Designing an antibody Fv against a TrkA C-terminal domain-containing protein from Streptomyces

Target sequence: MARCAGFDYALVRTVAPDLVTSIPLGRGQVRSKYGVTVVGIERPGEDFTYATAETVVQKGVVIVVTGKTHAVETFAELS

Starting Fv, numbered sequentially along each chain: VH: QVQLKESGPDLVQPSQTLSLTCTVSGFSLTKNGVHWVRQPPGKGLEWVGTLNIAGDTYYNSALKSRLSISRDTSKNQVFLKLSSLETEDTAMYYCTREDLKSASFGTMDYWGQGTSVTVSS VL: DIQMTQTTSSLSASLGDRVTFSCRASQDIDDYLNWYQQKPDGTVKLLIFYADKLESGVPSRFSGSGSGTDYSLTIANLEQEDFATYFCQQDKTPPVTFGSGTKLEIK

Backbone model:
């Protein structure tokens, strides 16, 4: 977990919680609800790619999320 | 054991600022967001705004210019301030808890009992 | 904004009846539809989320159905505590919006 000095923010890799899989990220309201931003996706055998509103995350895929540390931890626990 | 309770004045005058407090128990404001919802007499429910677990605020655009929502996480309190009150702001005001079961934003799994506010000269 | 329409303002029914409440969205909401019960004393509780998922602790005589723009809440075998007002609410697109409610009255 990486944190910025003077701010309690984190950048974390997590297996995507089921509640965000199989829908476009923009259709879900993850930022509004959980206070986190999905910045990227790591699919098996592929390099990191940036997320967009049209990105669809499959079950078992690793996502990279950022936000306040407690929000990121709460989100990661939803798996 | 999850509870939300609204408190504040029941009578306020036009042009004043409404200040309401939602006191929560049975969950942390860092784990669940809180909505404010109001119901004018004899009318339907209107979403006022939300404070999410990160402390970000989201406001109904019809009220945004007069609205401020904040919290004190250590006291388990969420605050609503609505300035430049009009008689149309007369309503029952509820605070509600955002659920954690979905990616959707607006499923309110627990509601406070509501507090009645009358805006009258 | 997505408008939620409950055209029936009140229904009358007897204990043991089956009743159905209707709700229509102004556009497709992809099952992002919740149902709430408001008792006469003003208390509100969640009954159904995501169109047909029963909230924990809600009796199985309550059920939700529908898709797209048209949704329904059904109460089978009405009991005394079911006489209340029922609201639908969409949570697909901010701002979240509610129907005007349908009051269930005893007859």
């Amino acid at each position: 977990m990486a944190r910025c000095a003077g701010f309690d923010y984190a950048l974390v890799r997590t297996v995507a919680p089921d509640l965000v899989t199989s829908i476009p990220l923009g259709r879900g309201q993850v930022r509004s609800k959980y206070g986190v931003t999905v910045v990227g996706i790591e699919r098996p055998g592929e390099d990191f790619t940036y997320a967009t509103a049209e990105t669809v995350v499959q079950k078992g895929v690793v996502i990279v999320v950022t936000g306040k540390t407690h929000a990121v931890e709460t989100f990661a626990e939803l798996s | 054991q999850v509870q939300l309770k609204e408190s504040g004045p029941d009578l306020v005058q036009p042009s004043q600022t409404l200040s309401l407090t939602c006191t929560v128990s049975g969950f942390s404001l860092t784990k669940n967001g809180v909505h404010w919802v109001r119901q004018p007499p004899g009318k339907g429910l209107e979403w006022v705004g939300t404070l999410n677990i990160a402390g970000d605020t989201y406001y109904n655009s019809a009220l945004k210019s007069r609205l401020s929502i904040s919290r004190d996480t250590s006291k388990n309190q969420v605050f609503l301030k609505l300035s430049s009150l009009e008689t149309e702001d007369t309503a029952m005001y509820y605070c509600t808890r955002e659920d954690l079961k979905s990616a959707s934003f607006g499923t309110m799994d627990y509601w406070g009992q509501g507090t009645s506010v009358t805006v009258s000269s | 904004d997505i408008q939620m329409t409950q055209t029936t303002s009140s229904l009358s029914a007897s204990l043991g009846d089956r009743v159905t409440f209707s709700c229509r969205a102004s556009q497709d909401i992809d099952d992002y539809l919740n149902w709430y019960q408001q008792k006469p004393d003003g208390t509100v509780k969640l009954l159904i989320f995501y169109a047909d998922k029963l909230e924990s602790g809600v009796p199985s005589r309550f059920s939700g159905s529908g898709s797209g723009t048209d949704y329904s809440l059904t109460i089978a075998n009405l009991e005394q505590e079911d006489f209340a007002t029922y609201f639908c609410q969409q949570d697909k697109t901010p701002p979240v919006t509610f129907g005007s409610g349908t009051k269930l009255e005893i007859k």

Nothing here is measured in the laboratory; all structures and binding effects are computational predictions.

The first variant swaps VH threonine 30 to lysine and VH leucine 100 to proline. Thr30, in CDR-H1, rests on target His70, and Leu100, in CDR-H3, on target Tyr34. As modeled, the pair appears to leave binding about the same, so the starting design remains the running best. VH Lys30 adds a backbone hydrogen bond to target His70, while VH Pro100 only grazes the target. With other contacts shifting nearby, gains and losses may cancel.

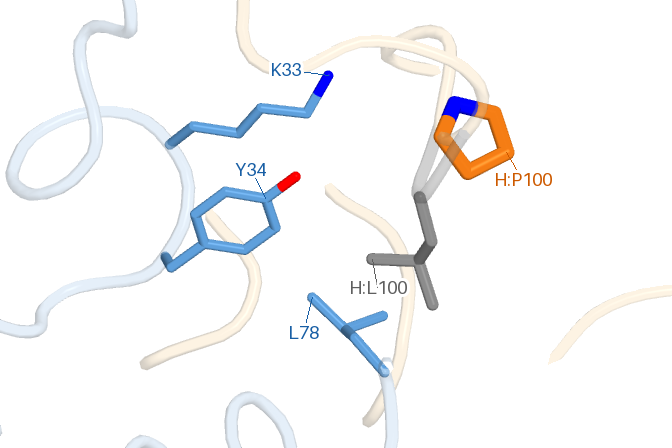
VH leucine 100 to proline, with the old side chain gray, the new one orange, and target Lys33, Tyr34 and Leu78 blue. The close-ups each come from a single predicted structure, whose polar contacts are dashed; only those that persist from model to model count as bonds in the text.

Next, VH aspartate 56 goes to serine and VH serine 104 to lysine. Asp56, in CDR-H2, skims target Gly35, and the Ser104 backbone hydrogen-bonds to target Lys33. Compared with the running best, this binder shows a large predicted loss of affinity. It has no reliable pose. A positive charge near target Lys33 and Arg27 could be repelled, though either swap may be responsible.

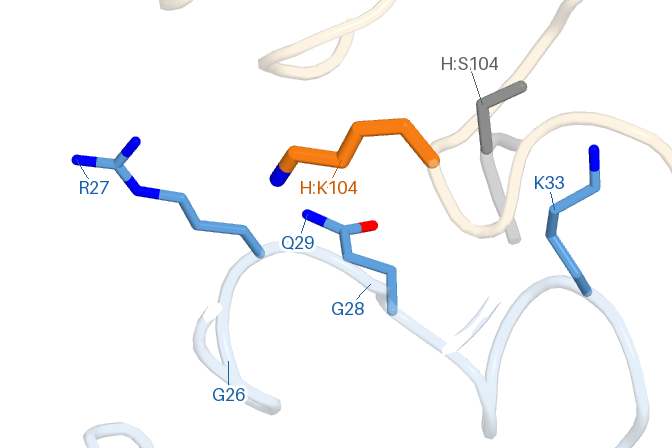
VH serine 104 to lysine, with target Arg27, Gln29 and Lys33.

In CDR-H2, VH asparagine 52 goes to tyrosine and VH alanine 54 to aspartate. Asn52 hydrogen-bonds to the backbone of target Arg31 and Ser32, and the Ala54 backbone to target Lys68. Computationally, the variant binds far less favorably than the running best. The model cannot place it confidently. A small amide suits a close approach to backbone, where a tyrosine ring may not fit.

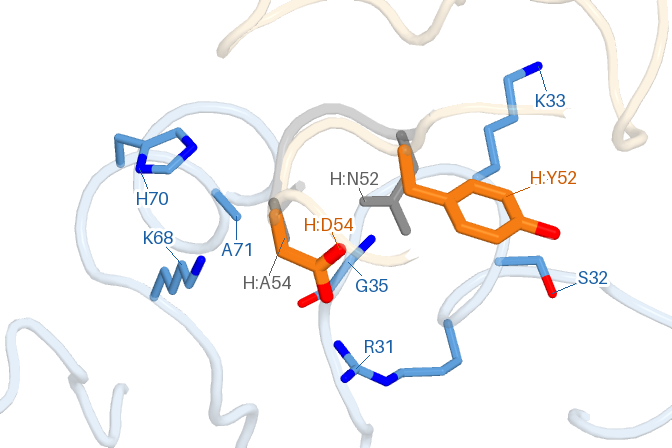
VH asparagine 52 to tyrosine and alanine 54 to aspartate, laid onto the earlier design's pose, with target Arg31, Ser32 and Lys68.

Another variant swaps VH isoleucine 53 to alanine and VH phenylalanine 105 to isoleucine. Ile53 nestles against target Tyr34, Ala71 and Thr74, its backbone bonding to target His70; Phe105 covers target Gln29, Ser32 and Lys33. The modeled interface is plausibly less stable. VH Ala53 hardly reaches the target, and VH Ile105 loses target Gln29. Both side chains shrink, so less buried nonpolar surface is a likely cause.

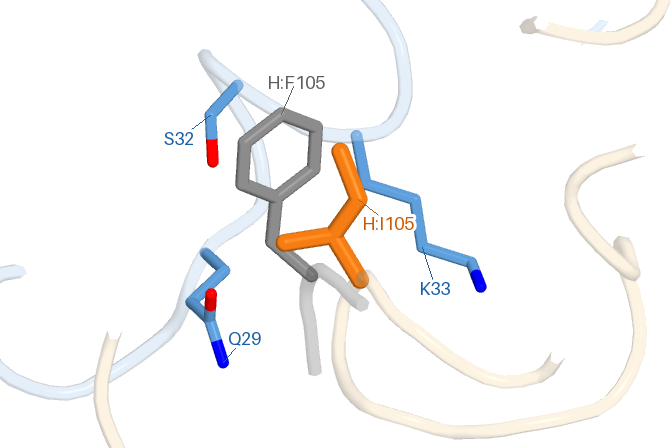
VH phenylalanine 105 to isoleucine, with target Gln29, Ser32 and Lys33.

Now VH tyrosine 58, which lies against target Ser32, goes to asparagine, and VL proline 94, against target Gln29, goes to tyrosine. The predicted affinity trails that of the running best. VH Asn58 makes no lasting contact, and VL Tyr94 takes over target Ser32. The hydrogen bond from VH Ala103 to target Gln29 and the salt bridge from VH Asp99 to target Lys33 disappear, suggesting that the relocated ring disturbs CDR-H3.

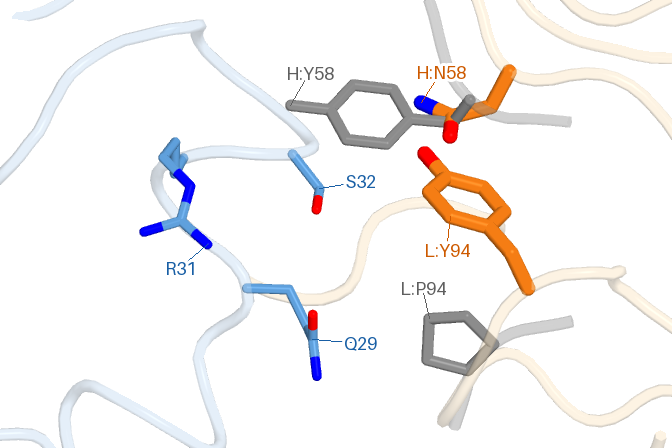
VL proline 94 to tyrosine and VH tyrosine 58 to asparagine, with target Gln29, Arg31 and Ser32.

The next swaps are VH asparagine 52 to leucine and VL aspartate 91 to glutamate. Asn52 bonds to the target backbone, and the Asp91 backbone, in CDR-L3, to target Gln29. What is modeled here appears to impair binding severely. No dependable pose emerges. Leucine is close to asparagine in size, but its side chain cannot hydrogen-bond, so polarity may matter here. The longer glutamate could also contribute.

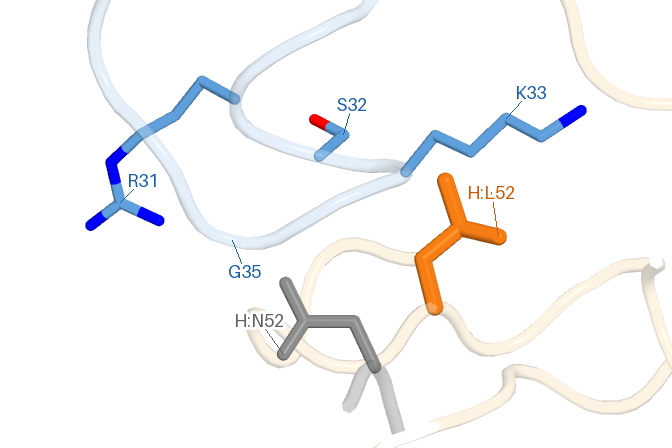
VH asparagine 52 to leucine, with target Arg31, Ser32, Lys33 and Gly35.

VH asparagine 52 to tyrosine is then paired with VH phenylalanine 105 to tyrosine, altering the amide beside target Ser32 and the ring over target Gln29, Ser32 and Lys33. Against the running best, the computed affinity drops sharply. The pose is again uncertain. Every variant replacing VH Asn52 fares this way, which implicates that residue, although it is never swapped alone.

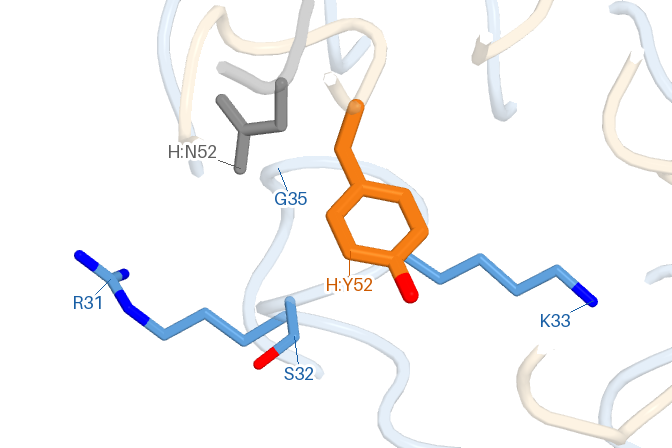
VH asparagine 52 to tyrosine, with target Arg31, Ser32, Lys33 and Gly35.

Consider VH alanine 54 to lysine with VH serine 102 to arginine. The Ala54 backbone bonds to target Lys68. Ser102 bonds through its backbone to target Lys33 and Tyr34, and through its hydroxyl to that same lysine. Computationally, this binder compares very unfavorably with the running best. It finds no convincing pose. Each swap puts a long, positive side chain near a target lysine, so repulsion and crowding are both plausible.

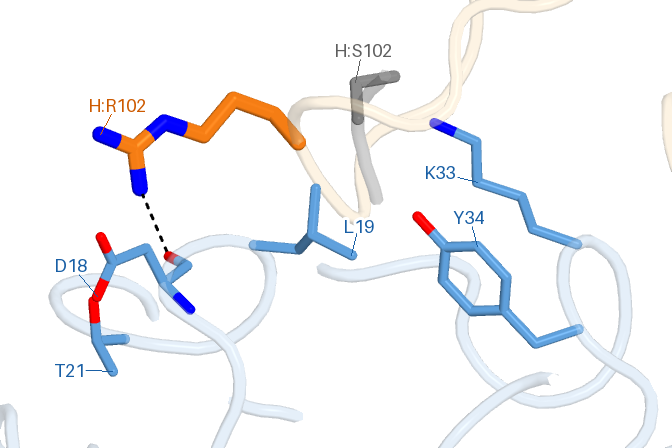
VH serine 102 to arginine, with target Leu19, Lys33 and Tyr34.

Here VH isoleucine 53 goes to alanine and VH glutamate 98 to isoleucine. Ile53 fills the patch by target Tyr34, while Glu98 lies along target Lys33 and forms a salt bridge with it. The modeled interface is plausibly much less stable. No pose is trustworthy. The earlier VH Ala53 variant keeps a pose, so depriving target Lys33 of this acidic partner probably adds to the damage.

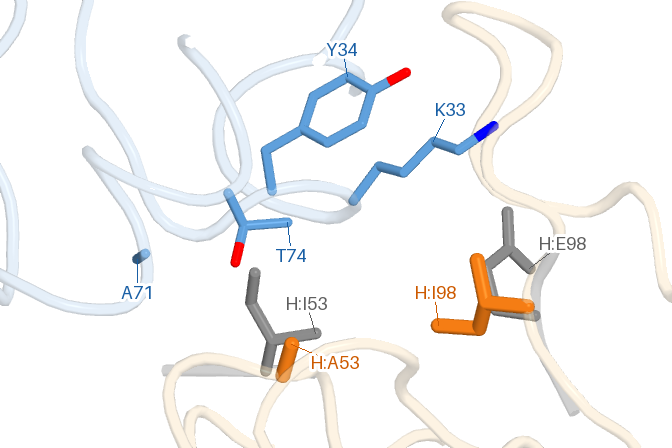
VH isoleucine 53 to alanine and glutamate 98 to isoleucine, with target Lys33, Tyr34, Ala71 and Thr74.

Within CDR-H3, VH serine 102 goes to glutamate and VH serine 104 to phenylalanine; both serines hydrogen-bond to target Lys33. The expected affinity falls short of the running best. The backbone bonds of both residues survive, and VH Phe104 reaches target Ile23 and Gln29. However, VH Glu102 makes no side-chain bond to target Lys33, and the VH Asp99 salt bridge and VH Ala103 hydrogen bond are lost. Together, the larger residues may distort the loop.

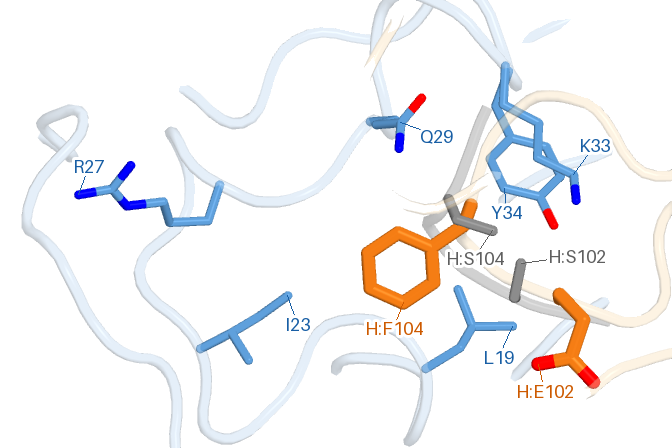
VH serine 104 to phenylalanine and serine 102 to glutamate, with target Ile23, Gln29, Lys33 and Tyr34.

The following variant swaps VH isoleucine 53, against target Tyr34, Ala71 and Thr74, to phenylalanine, and VH tyrosine 58, against target Ser32, to glutamine. In the model, this appears to impair binding. VH Phe53 keeps the packing and VH Gln58 gains a hydrogen bond to target Ser32, but CDR-H2 loses its bonds to target Arg31, Lys68 and His70. The bulkier ring may push the loop outward, or the tyrosine may be missed.

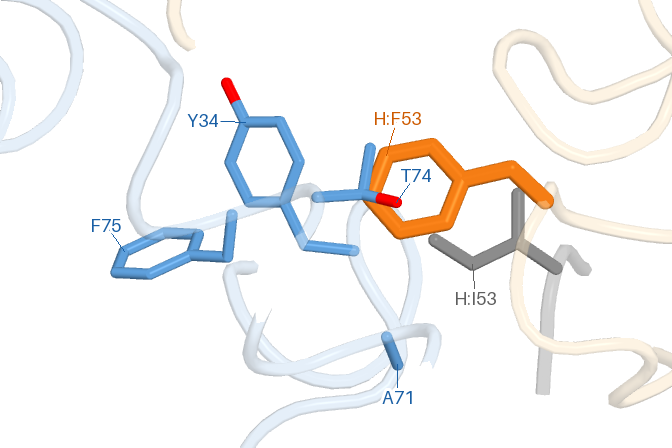
VH isoleucine 53 to phenylalanine, with target Tyr34, Ala71, Thr74 and Phe75.

Next come VH aspartate 56 to tyrosine, at the fringe by target Gly35, and VH leucine 100 to phenylalanine, on target Tyr34. Relative to the running best, the binder shows essentially no change in predicted affinity. VH Tyr56 settles on target Gly35, and VH Phe100 spreads across target Tyr34, Thr74 and Leu78. Loss of the VH Asp99 salt bridge and the VH Ala103 hydrogen bond may offset the added packing.

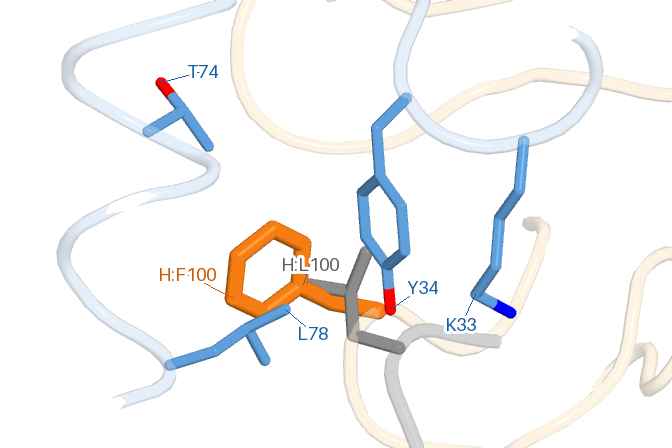
VH leucine 100 to phenylalanine, with target Tyr34, Thr74 and Leu78.

Now VH isoleucine 53, in the patch by target Tyr34, goes to leucine, and VH serine 102, bonded to target Lys33 and Tyr34, goes to tyrosine. Computationally, the variant binds comparably to the running best. VH Leu53 keeps most of its predecessor's contacts, while VH Tyr102 retains only a backbone bond to target Lys33. The salt bridges of VH Lys31 and Asp99 also go, so the contacts do not explain the even result.

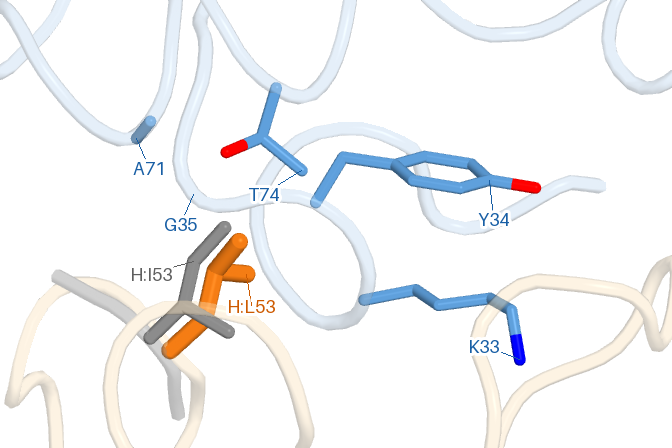
VH isoleucine 53 to leucine, with target Tyr34, Ala71 and Thr74.

Another variant swaps VH lysine 31 to leucine and VH aspartate 99 to glutamine. These residues form salt bridges with target Glu77 and Lys33, respectively. The predicted interface is plausibly less stable. VH Leu31 leans on target Thr74, and VH Gln99 keeps only a backbone bond. Since the previous variant loses the same bridges without penalty, the cost may lie in removing the complementary charges altogether.

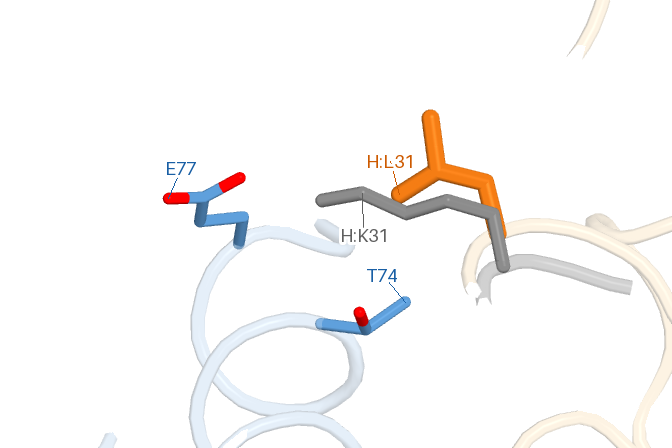
VH lysine 31 to leucine, with target Thr74 and Glu77.

Take VH threonine 30 to asparagine with VH serine 102 to threonine. Thr30 touches target His70, and Ser102 bonds to target Lys33 and Tyr34. The computed affinity exceeds that of the running best, and this variant takes its place. VH Asn30 stays on target His70 and adds a backbone bond to target Thr74. VH Thr102 preserves the serine's bonds, and its methyl group may steady the loop. Either swap could supply the gain, which comes despite VH Asn52 releasing target Arg31.

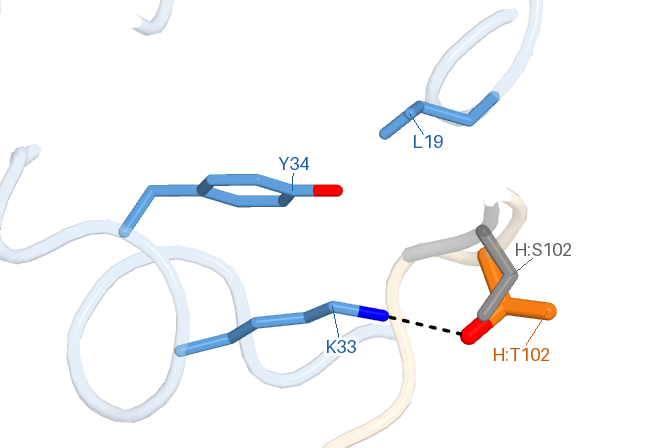
VH serine 102 to threonine, with target Leu19, Lys33 and Tyr34.

On that new background, VH alanine 103 goes to isoleucine and VH phenylalanine 105 to leucine. Ala103 touches target Leu19 and shares a backbone hydrogen bond with target Gln29; Phe105 covers target Gln29, Ser32 and Lys33. The modeled pair appears to enhance binding, and both swaps join the running best. VH Ile103 keeps the bond and extends across target Leu19, Val20, Ile23 and Gly28, while VH Leu105 preserves the ring's contacts. Filling this hydrophobic patch is the likely benefit, though the swaps are not separated.

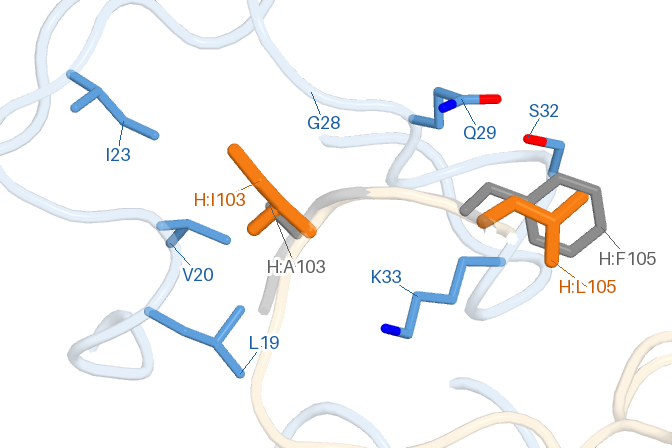
VH alanine 103 to isoleucine and phenylalanine 105 to leucine, with target Leu19, Val20, Ile23, Gly28, Gln29, Ser32 and Lys33.

VH isoleucine 53 to leucine returns, now with VL lysine 92 to aspartate. Ile53 sits against target Tyr34, Ala71 and Thr74, and Lys92 by now only brushes target Gln29. Compared with the running best, this binder shows a predicted gain in affinity, and both swaps are kept. Their contacts are essentially unchanged and do not explain the gain. Trading a positive charge for a negative one may suit a surface bearing target Arg27, Arg31 and Lys33.

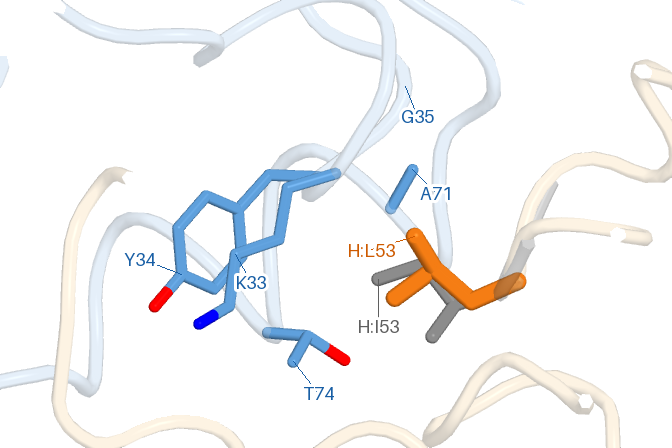
VH isoleucine 53 to leucine, with target Tyr34, Ala71 and Thr74.

The best design overall carries VH Asn30, Leu53, Thr102, Ile103 and Leu105, with VL Asp92. It has a confidently modeled interface and is predicted to bind far better than the starting design.

Final sequence: VH: QVQLKESGPDLVQPSQTLSLTCTVSGFSLNKNGVHWVRQPPGKGLEWVGTLNLAGDTYYNSALKSRLSISRDTSKNQVFLKLSSLETEDTAMYYCTREDLKTISLGTMDYWGQGTSVTVSS VL: DIQMTQTTSSLSASLGDRVTFSCRASQDIDDYLNWYQQKPDGTVKLLIFYADKLESGVPSRFSGSGSGTDYSLTIANLEQEDFATYFCQQDDTPPVTFGSGTKLEIK

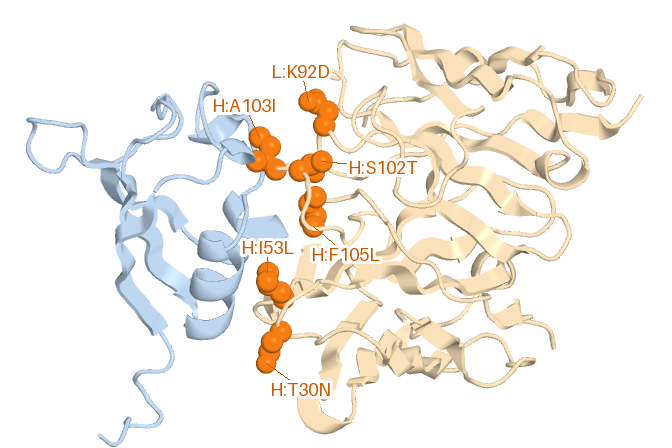
The final complex, with the target pale blue, the binder pale orange, and side chains that differ from the start as orange spheres.

The predictions favor a binder that surrounds target Lys33 with acids at VH 98 and 99, a small hydroxyl side chain at VH 102, and the backbone of VH Ser104. They favor keeping VH Asn52 against the backbone of target Ser32, with VH Tyr58 and VL Pro94 packed nearby. At the edges, the best design pairs VH Lys31 with target Glu77, VL Asp30 with target Arg27, and polar VH Asn30 with target His70, and has an acid at VL 92.

For packing, the predictions favor medium aliphatic side chains: isoleucine at VH 103 against target Leu19, Val20 and Ile23, leucine at VH 53 against target Tyr34, Ala71 and Thr74, and leucine at VH 105 over target Gln29, Ser32 and Lys33. VH 100 appears more tolerant. Judging from paired swaps, they disfavor replacing VH Asn52, putting alanine or phenylalanine at VH 53, removing the acids beside target Lys33, and adding positive charge at VH 54, 102 or 104.